# Substitutions in an antibody Fv against PheB

The target is the ACT domain-containing protein PheB from Bacillota.

Target sequence: MKEPTFFLVDKKVLPKVYSKVVEAKQYIMNAEAASTSEAARMAGISRSVFYKYKDSVYPYQPEATNRILTVQAVLYDRPGVLMSLVSEFYGAGANILTINQNIPVSGKAMVSISARINNMMGTIDELLALLRNVDGVCSIDNITDQ

Starting Fv, with the heavy chain (HC) and light chain (LC) each numbered sequentially: VH: EVQLQQSGAELVKPGASVKLSCTASGFTVTEGYMHWVKQRPEQGLEWIGRILVKLGITKYDPKFQGKATITADTSSNTAYLQLSSLTSEDTAVYYCARGGYAYYWGQGTTLTVSS VL: DIVLTQSQKFMSTSVGDRVSVTCKASQNVKKALAWYQQKPGQSPKALIYSASSRGSGVPDRFTGSGSGTDFTLTISNVQSEDLAEYFCQQVSDKPDTFGGGTKLEIK

Computed backbone of the complex, before any changes:
């Protein structure tokens, strides 16, 4: 395993100056400050402190992280099966990001589907039940690696 | 919070048409299936059909083809059920619903067709 | 169309009892069956999906069982607020179809 360049750290164990650097970045991004000097002043830090940390400290928003569901399906190789499966994802409010289908073997194909589920109505188990009931689906497994 | 607010009760004459509405809040009508269900006193519940707005797909029970038309308006976040050539058999409570294995239902709209 | 039959149209029970509501499908629906509770003057509320999975916020005293053609909703330790009509729904084949309902009353 390679050593990471960055750590994910709870801000309450960090010096407050790091939070102020992030705040100054936001003033610039939101066009609330016309210069880095002004942004630093608004955040209550010096320009030199801002430049010292600006490329080393970044905000992380867990709620901004996409919720991704990944399923592995075994489908019979016949017309309409994959489209029916896709329709159920969108019917549940899941937004498909990737579909990877292997070449069929003995009339069956393995398919991996990843979907963003941030706005999905209902539970993952409800969606999986619908997917398993699609005509032509042999199996459905939740293989999410989050 | 997810809610489905349906239009108010309707009293209409036979032969007319009516358009019932179902406005979503807490989600957009493009985020899943929207279903319509008919409930008659003593006769139970009948699935009319569904729309998947995101893909532009509708599906109807054959009994309601030609009778019912399901549409949606994304700008108002509203699904619609239009019923044509009304008869006394169309007197019922009409529900919209969201979901698949578990429906989330609107409050229902009472339609009365009376000569 | 798949016909769902709830042979018990009406049931009477007492608080604390255990009751079972049955639903029989005219053909195999696998586990694609849901149960709903509809209280007087209210819209239906989902209790069970996939034959046996409880919906969010549904008390443990509601359990679903069965697969294929024979399904049961069991209410253990019946409470006064369980006064409602209960009906099944299949989502295996379109059109979706519903059972005729079972009205549960508390003595």
């Amino acid at each position: 395993m390679k050593e990471p360049t960055f750590f994910l750290v709870d801000k309450k164990v960090l010096p407050k100056v790091y939070s102020k650097v992030v705040e100054a970045k936001q003033y610039i991004m939101n066009a609330e400050a016309a210069s880095t000097s002004e942004a630093a002043r608004m955040a209550g830090i010096s320009r030199s402190v801002f430049y010292k940390y600006k490329d080393s400290v970044y905000p992380y928003q867990p709620e901004a992280t996409n919720r991704i569901l990944t399923v592995q399906a075994v489908l019979y190789d016949r017309p309409g099966v994959l489209m029916s499966l896709v329709s159920e994802f969108y019917g549940a409010g899941a937004n498909i990001l990737t579909i990877n289908q292997n070449i069929p073997v003995s009339g069956k194909a393995m398919v991996s589907i990843s979907a963003r589920i941030n706005n999905m109505m209902g539970t993952i188990d409800e969606l999986l039940a619908l997917l398993r009931n699609v005509d032509g689906v042999c199996s459905i497994d939740n293989i999410t690696d989050q | 919070e997810v809610q489905l607010q349906q239009s108010g009760a309707e009293l209409v004459k036979p032969g007319a048409s009516v358009k019932l509405s179902c406005t979503a809040s807490g989600f957009t009508v493009t985020e899943g299936y929207m279903h319509w269900v008919k409930q008659r006193p003593e006769q139970g519940l009948e699935w009319i059909g569904r729309i998947l707005v995101k893909l532009g797909i509708t599906k109807y029970d054959p009994k309601f083809q030609g009778k019912a038309t399901i549409t949606a308006d994304t700008s108002s976040n509203t699904a619609y059920l239009q019923l044509s050539s009304l008869t006394s058999e169309d007197t019922a409570v009409y529900y919209c619903a969201r979901g698949g294995y578990a429906y989330y239902w609107g409050q229902g709209t009472t339609l009365t067709v009376s000569s | 169309d798949i016909v769902l039959t709830q042979s018990q149209k009406f049931m009477s029970t007492s608080v604390g009892d255990r009751v079972s509501v049955t639903c029989k499908a005219s053909q195999n629906v696998k586990k694609a069956l849901a149960w709903y509770q509809q209280k007087p003057g209210q819209s239906p509320k989902a209790l069970i999906y996939s034959a046996s999975s409880r919906g969010s916020g549904v008390p443990d005293r509601f359990t679903g069982s069965g697969s294929g053609t024979d399904f049961t909703l069991t209410i253990s330790n019946v409470q006064s607020e369980d006064l409602a009509e209960y009906f099944c729904q299949q989502v295996s084949d379109k059109p979706d179809t519903f059972g005729g309902g079972t009205k549960l009353e508390i003595k």

Nothing was measured in the laboratory; all structures and effects on binding are computed.

## 1. HC Y104→W

HC Y104, in CDR-H3, rested against target M121. Binding after Y104→W was predicted to be about the same, so the starting design remained the current lead. Tryptophan also met M121, and its larger ring apparently added nothing useful.

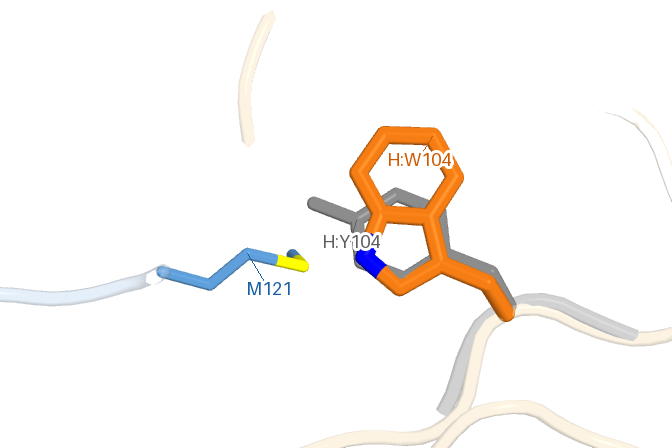
HC Y104→W by target M121, with the old binder overlaid on the new pose (old side chain gray, new orange, target blue). These views use one predicted model apiece and draw its polar contacts as dashes; the text goes by what most predictions agree on, which may be fewer bonds.

## 2. HC T58→I

HC T58, in CDR-H2, had no stable contact with PheB. Isoleucine here strengthened predicted binding, and the candidate became the current lead. It made no stable contact either, so the contacts did not explain the gain.

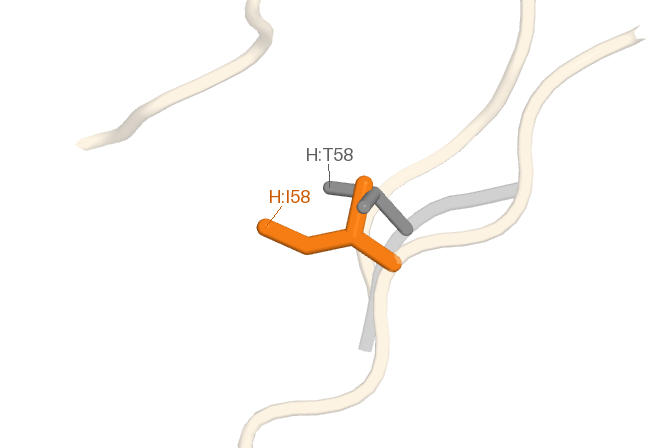
HC T58→I, with no target residue near enough to draw.

## 3. HC Y101→R

HC Y101, in CDR-H3, lay across target helix residues E126, A129 and L130. With arginine, affinity was expected to fall sharply, and the substitution was dropped. The candidate could not be placed reliably on PheB. The nonpolar A129 and L130 probably suit an aromatic ring better than a flexible, charged side chain, even with acidic E126 nearby.

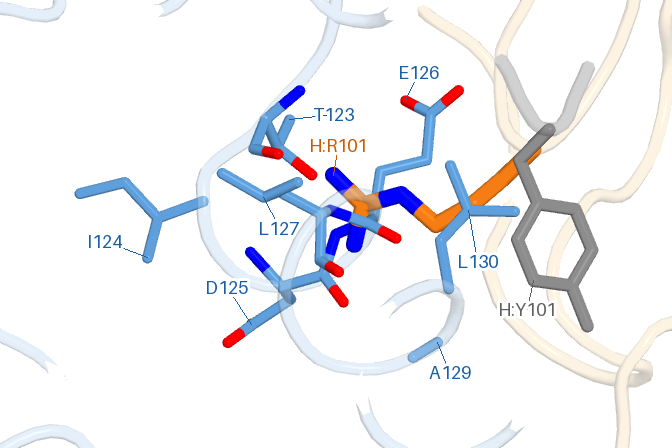
HC Y101→R overlaid on the earlier design's pose, beside target E126, A129 and L130.

## 4. HC G100→P + HC Y101→W + LC D93→V

HC G100 grazed target L130, HC Y101 covered E126, A129 and L130, and LC D93 had no steady partner. The triple mutant was predicted to bind more tightly and became the current lead.

HC P100 packed against target A92 and L130, HC W101 kept only L130, and LC V93 stayed out of contact. HC Y33 gained a hydrogen bond to target S87, and HC Y103 settled against M121 and G122, while HC E31 let go of N119. Proline may have stiffened the loop and added nonpolar surface, but no substitution could be credited alone.

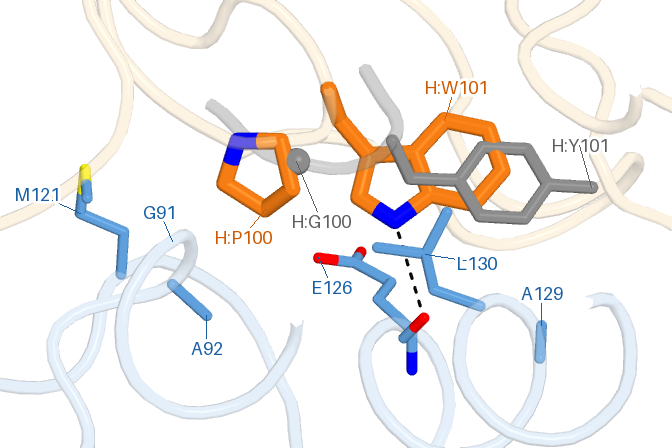
HC G100→P + HC Y101→W near target A92, E126, A129 and L130.

## 5. HC Y33→T + HC I57→T + LC Y49→I

HC Y33, in CDR-H1, hydrogen-bonded to target S87 and E88, and both packed against and made a backbone bond with G91. HC I57 brushed S87, and framework residue LC Y49 leaned on E126. This candidate was expected to bind far less tightly than the current lead and was set aside.

HC T33 kept the G91 contacts but lost S87 and E88. HC T57 lost touch with the target, while LC I49 still met E126. Threonine's short reach at position 33 was a plausible cause.

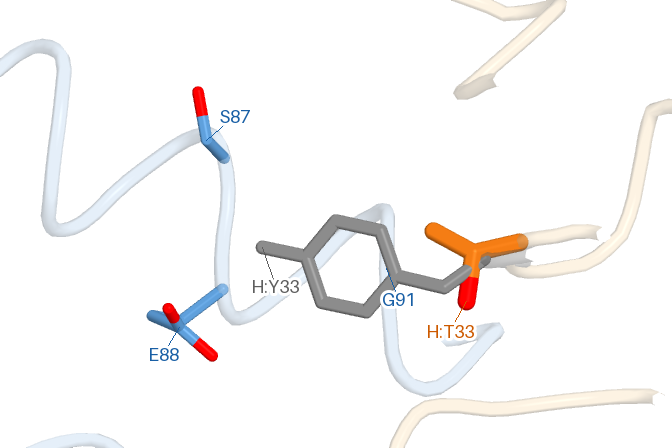
HC Y33→T beside target S87, E88 and G91.

## 6. HC L52→T + LC S50→N + LC S92→I

HC L52 packed against target S87 and Y90, LC S50 lay against E126, and LC S92 hydrogen-bonded to N133. On this prediction, the substitutions would make binding much weaker, so none was kept.

HC T52 only grazed Y90, LC N50 only grazed E126, and LC I92 touched N133 without a hydrogen bond. HC Y103 also lost its packing on target M121 and G122 and its bond to E126. The cost may have been spread across these sites.

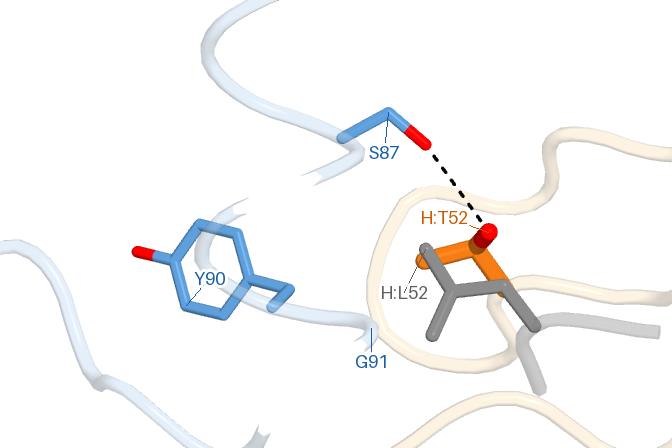
HC L52→T beside target S87, Y90 and G91.

## 7. HC P100→G + LC A32→F

HC P100 sat against target A92 and L130, while LC A32 just reached N133. Predicted binding after this pair was far weaker, and the current lead stood.

LC F32 spread over target A129, L130 and N133, and LC K30 gained a hydrogen bond to N133. However, HC G100 made no steady contact, HC Y33 lost a bond to S87, and HC Y103 left M121 and G122. Either a looser loop or the bulky phenylalanine could have shifted the fit.

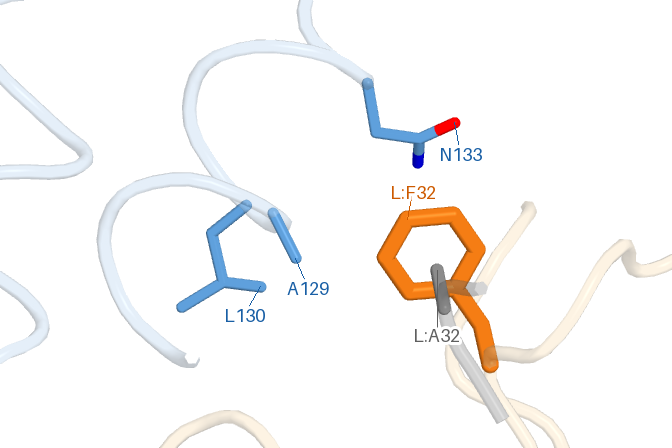
LC A32→F beside target A129, L130 and N133.

## 8. HC I57→K + HC Y103→F

HC I57 brushed target S87. HC Y103 packed against M121, G122 and E126 and hydrogen-bonded to E126. The pair weakened modelled binding and was not carried forward.

HC K57 still only brushed S87, and HC F103 retained just the E126 packing. HC E31 regained target N119 and LC Y49 reached A129, but HC Y33 and L52 each lost a contact with S87. The missing tyrosine hydroxyl may have mattered, although the lysine was not tested separately.

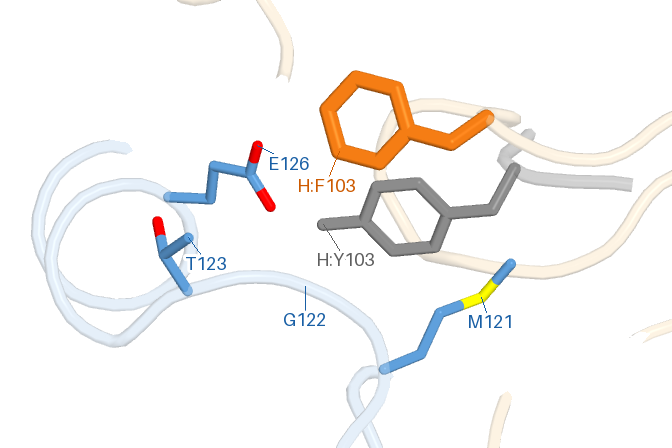
HC Y103→F beside target M121, G122 and E126.

## 9. HC K54→I

HC K54, in CDR-H2, lay against target Y90. With isoleucine, affinity was expected to stay roughly level, and lysine was retained. Isoleucine also packed against Y90, and HC L52 picked up G91. The Y90 contact probably relied on lysine's hydrocarbon stem more than its charge.

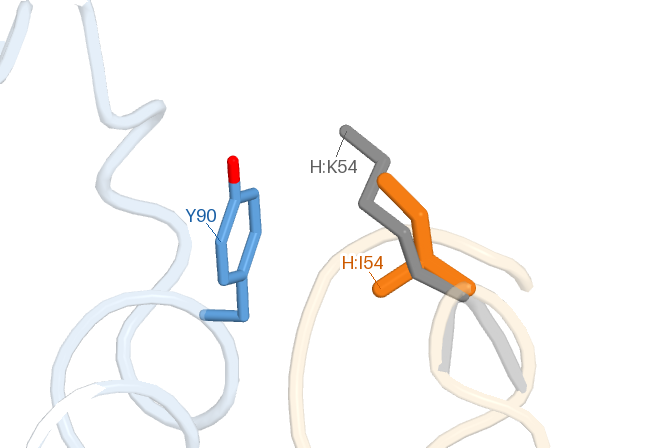
HC K54→I beside target Y90, with the old binder overlaid on the new pose.

## 10. HC K54→Y + LC S53→G + LC S92→D

HC K54 touched target Y90, LC S53 packed against and hydrogen-bonded to E126, and LC S92 bonded to N133. This mutant was predicted to bind less tightly than the current lead and was dropped.

HC Y54 and LC D92 preserved their predecessors' contacts. LC G53 lost E126, and HC Y33 lost a bond to S87. Removing the serine hydroxyl beside the target's glutamate was one plausible cause.

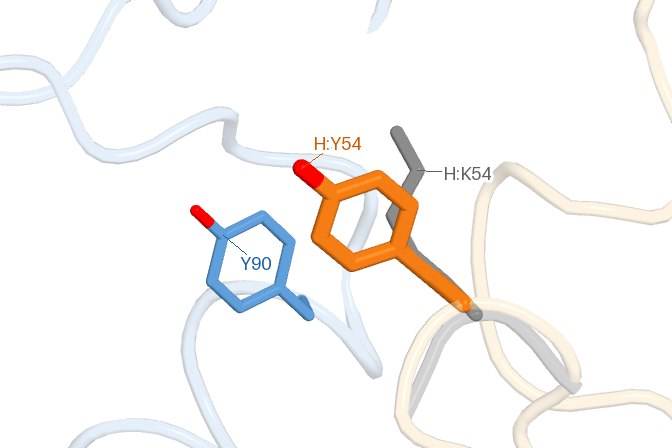
HC K54→Y beside target Y90.

## 11. HC G32→P + HC P100→F + LC Y49→L

HC G32 skimmed target Y90, G91, G93 and M121. HC P100 packed against A92 and L130, and LC Y49 against E126. The candidate was expected to bind far less tightly and was discarded.

No dependable pose emerged, leaving the cause uncertain. Proline may have distorted the closely approaching CDR-H1 backbone, or phenylalanine may have crowded position 100.

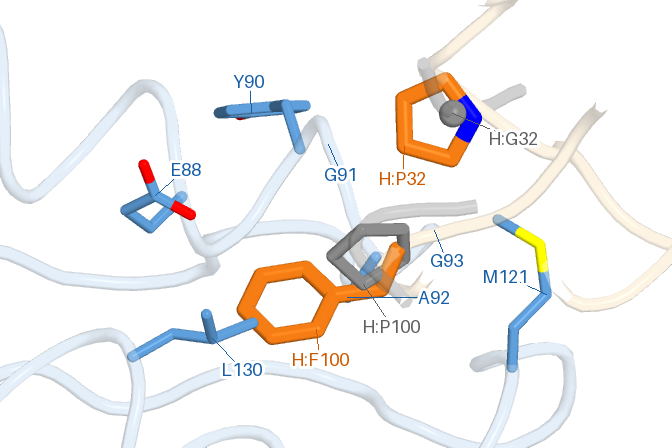
HC G32→P + HC P100→F overlaid on the earlier design's pose, near target Y90, G91, A92, M121 and L130.

## 12. HC L52→E

HC L52 packed against target S87 and Y90. On this prediction, glutamate would make binding weaker, so leucine stayed. HC E52 held Y90 but lost S87, while LC K30 gained packing against N133. Like the threonine in candidate 6, glutamate probably offered too little nonpolar surface for this stretch of helix.

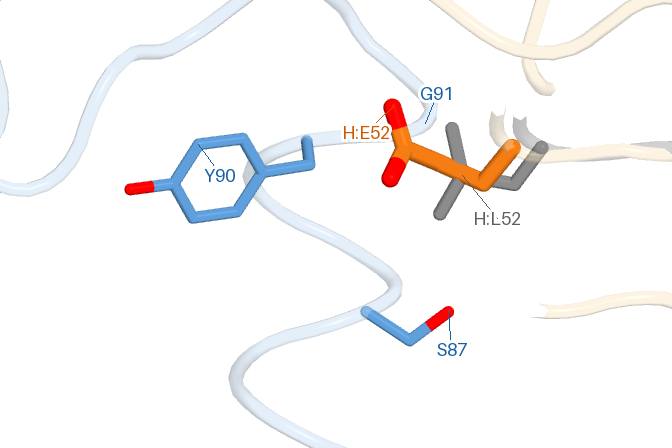
HC L52→E beside target S87, Y90 and G91.

## 13. HC Y33→K + LC K30→E

HC Y33 engaged target S87, E88 and G91, and LC K30 hydrogen-bonded to the backbone of R132. Predicted binding after these substitutions was much weaker, and neither was kept.

The complex could not be modelled with confidence. Lysine may have been unable to stand in for tyrosine's rigid ring and hydroxyl, and glutamate could not donate lysine's hydrogen bond to a backbone carbonyl.

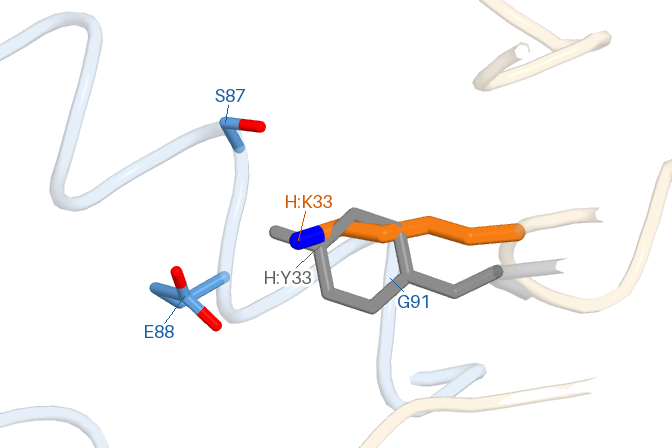
HC Y33→K beside target S87, E88 and G91.

## 14. HC W101→Y + HC A102→G

HC W101 packed against target L130, while HC A102 had no steady contact. The pair strengthened predicted binding, and this candidate became the current lead.

The restored HC Y101 still met L130, and HC G102 stayed out of contact. HC P100 additionally reached target G91, though HC Y33 lost a bond to S87. A smaller ring or a more pliable backbone may have helped CDR-H3 settle; the two were not tested apart.

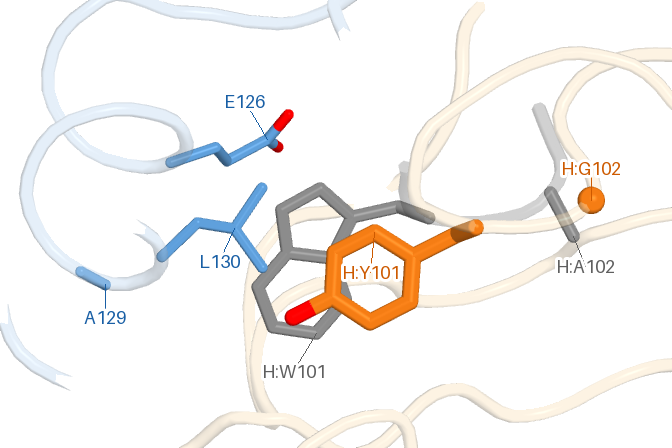
HC W101→Y + HC A102→G near target E126, A129 and L130.

## 15. HC Y33→A + LC A32→S

HC Y33 bonded to target E88 and the S87 backbone as well as holding G91, and LC A32 grazed N133. With this pair, affinity was expected to drop steeply, so the current lead was unchanged.

HC A33 kept only G91, and LC S32 lightly touched L130 and N133. HC L52 lost target Y90, and HC P100 lost G91. As with threonine, the backbone bond at position 33 survived, suggesting that it could not make up for the tyrosine side chain.

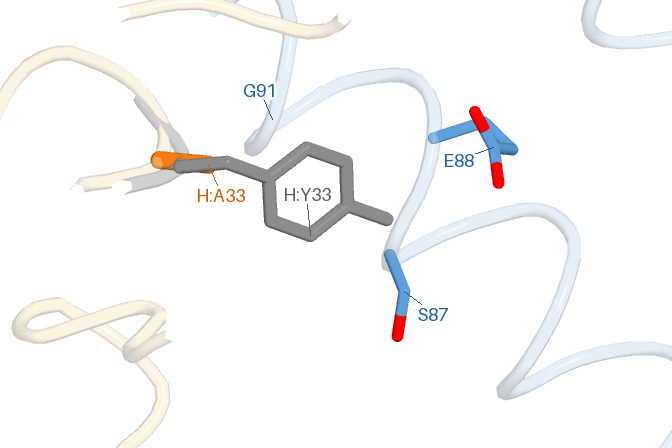
HC Y33→A beside target S87, E88 and G91.

## 16. HC L52→V + HC L55→V + HC P100→R

HC L52 packed against target S87 and Y90, HC L55 against Y90, and HC P100 against G91, A92 and L130. This mutant was predicted to bind far less tightly than the current lead and was dropped.

It yielded no trustworthy pose. The shorter valines may have fallen short of Y90, and arginine may have been too long and polar for proline's site.

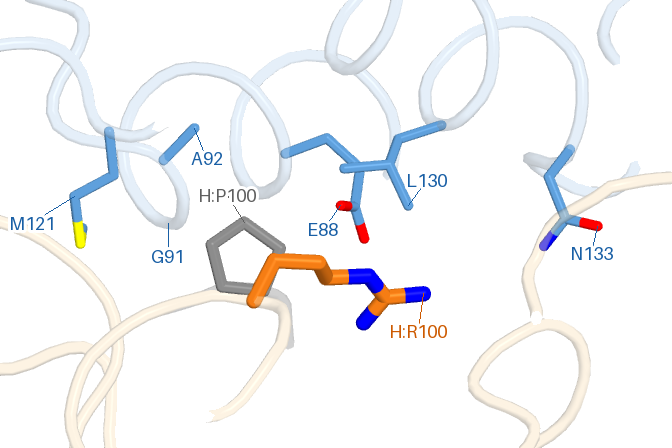
HC P100→R overlaid on the earlier design's pose, near target G91, A92 and L130.

## The final design

Candidate 14 was the best overall, with a confidently modelled interface and far stronger predicted binding than the start. It carried HC T58→I + HC G100→P + HC A102→G + LC D93→V.

Final sequence: VH: EVQLQQSGAELVKPGASVKLSCTASGFTVTEGYMHWVKQRPEQGLEWIGRILVKLGIIKYDPKFQGKATITADTSSNTAYLQLSSLTSEDTAVYYCARGPYGYYWGQGTTLTVSS VL: DIVLTQSQKFMSTSVGDRVSVTCKASQNVKKALAWYQQKPGQSPKALIYSASSRGSGVPDRFTGSGSGTDFTLTISNVQSEDLAEYFCQQVSVKPDTFGGGTKLEIK

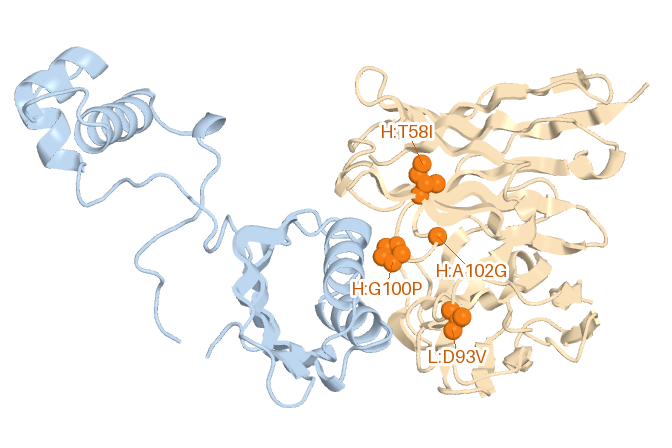
The final complex, with the target pale blue, the binder pale orange and side chains differing from the start as orange spheres.

## What PheB wants from a binder

Along the target helix bearing S87 to A92, the predictions favor tyrosine at HC 33 for hydrogen bonds to S87 and E88, and leucine at HC 52 for packing against S87 and Y90. HC L55 and K54 also cover Y90, with isoleucine tolerated at 54.

Around target L130, they favor compact proline at HC 100 and an aromatic ring at HC 101. HC Y103 links M121 and G122 to E126, while LC Y49, S53, K30 and S92 line the helix at E126, R132 and N133. HC I58 helped without any steady contact.

The clearest things to avoid, each tested alone, are arginine at HC 101 and glutamate at HC 52, both charges on packing surfaces. Replacing HC Y33 or P100, or removing the hydroxyls facing target E126, was also disfavored in the predictions, though only in combination with other substitutions.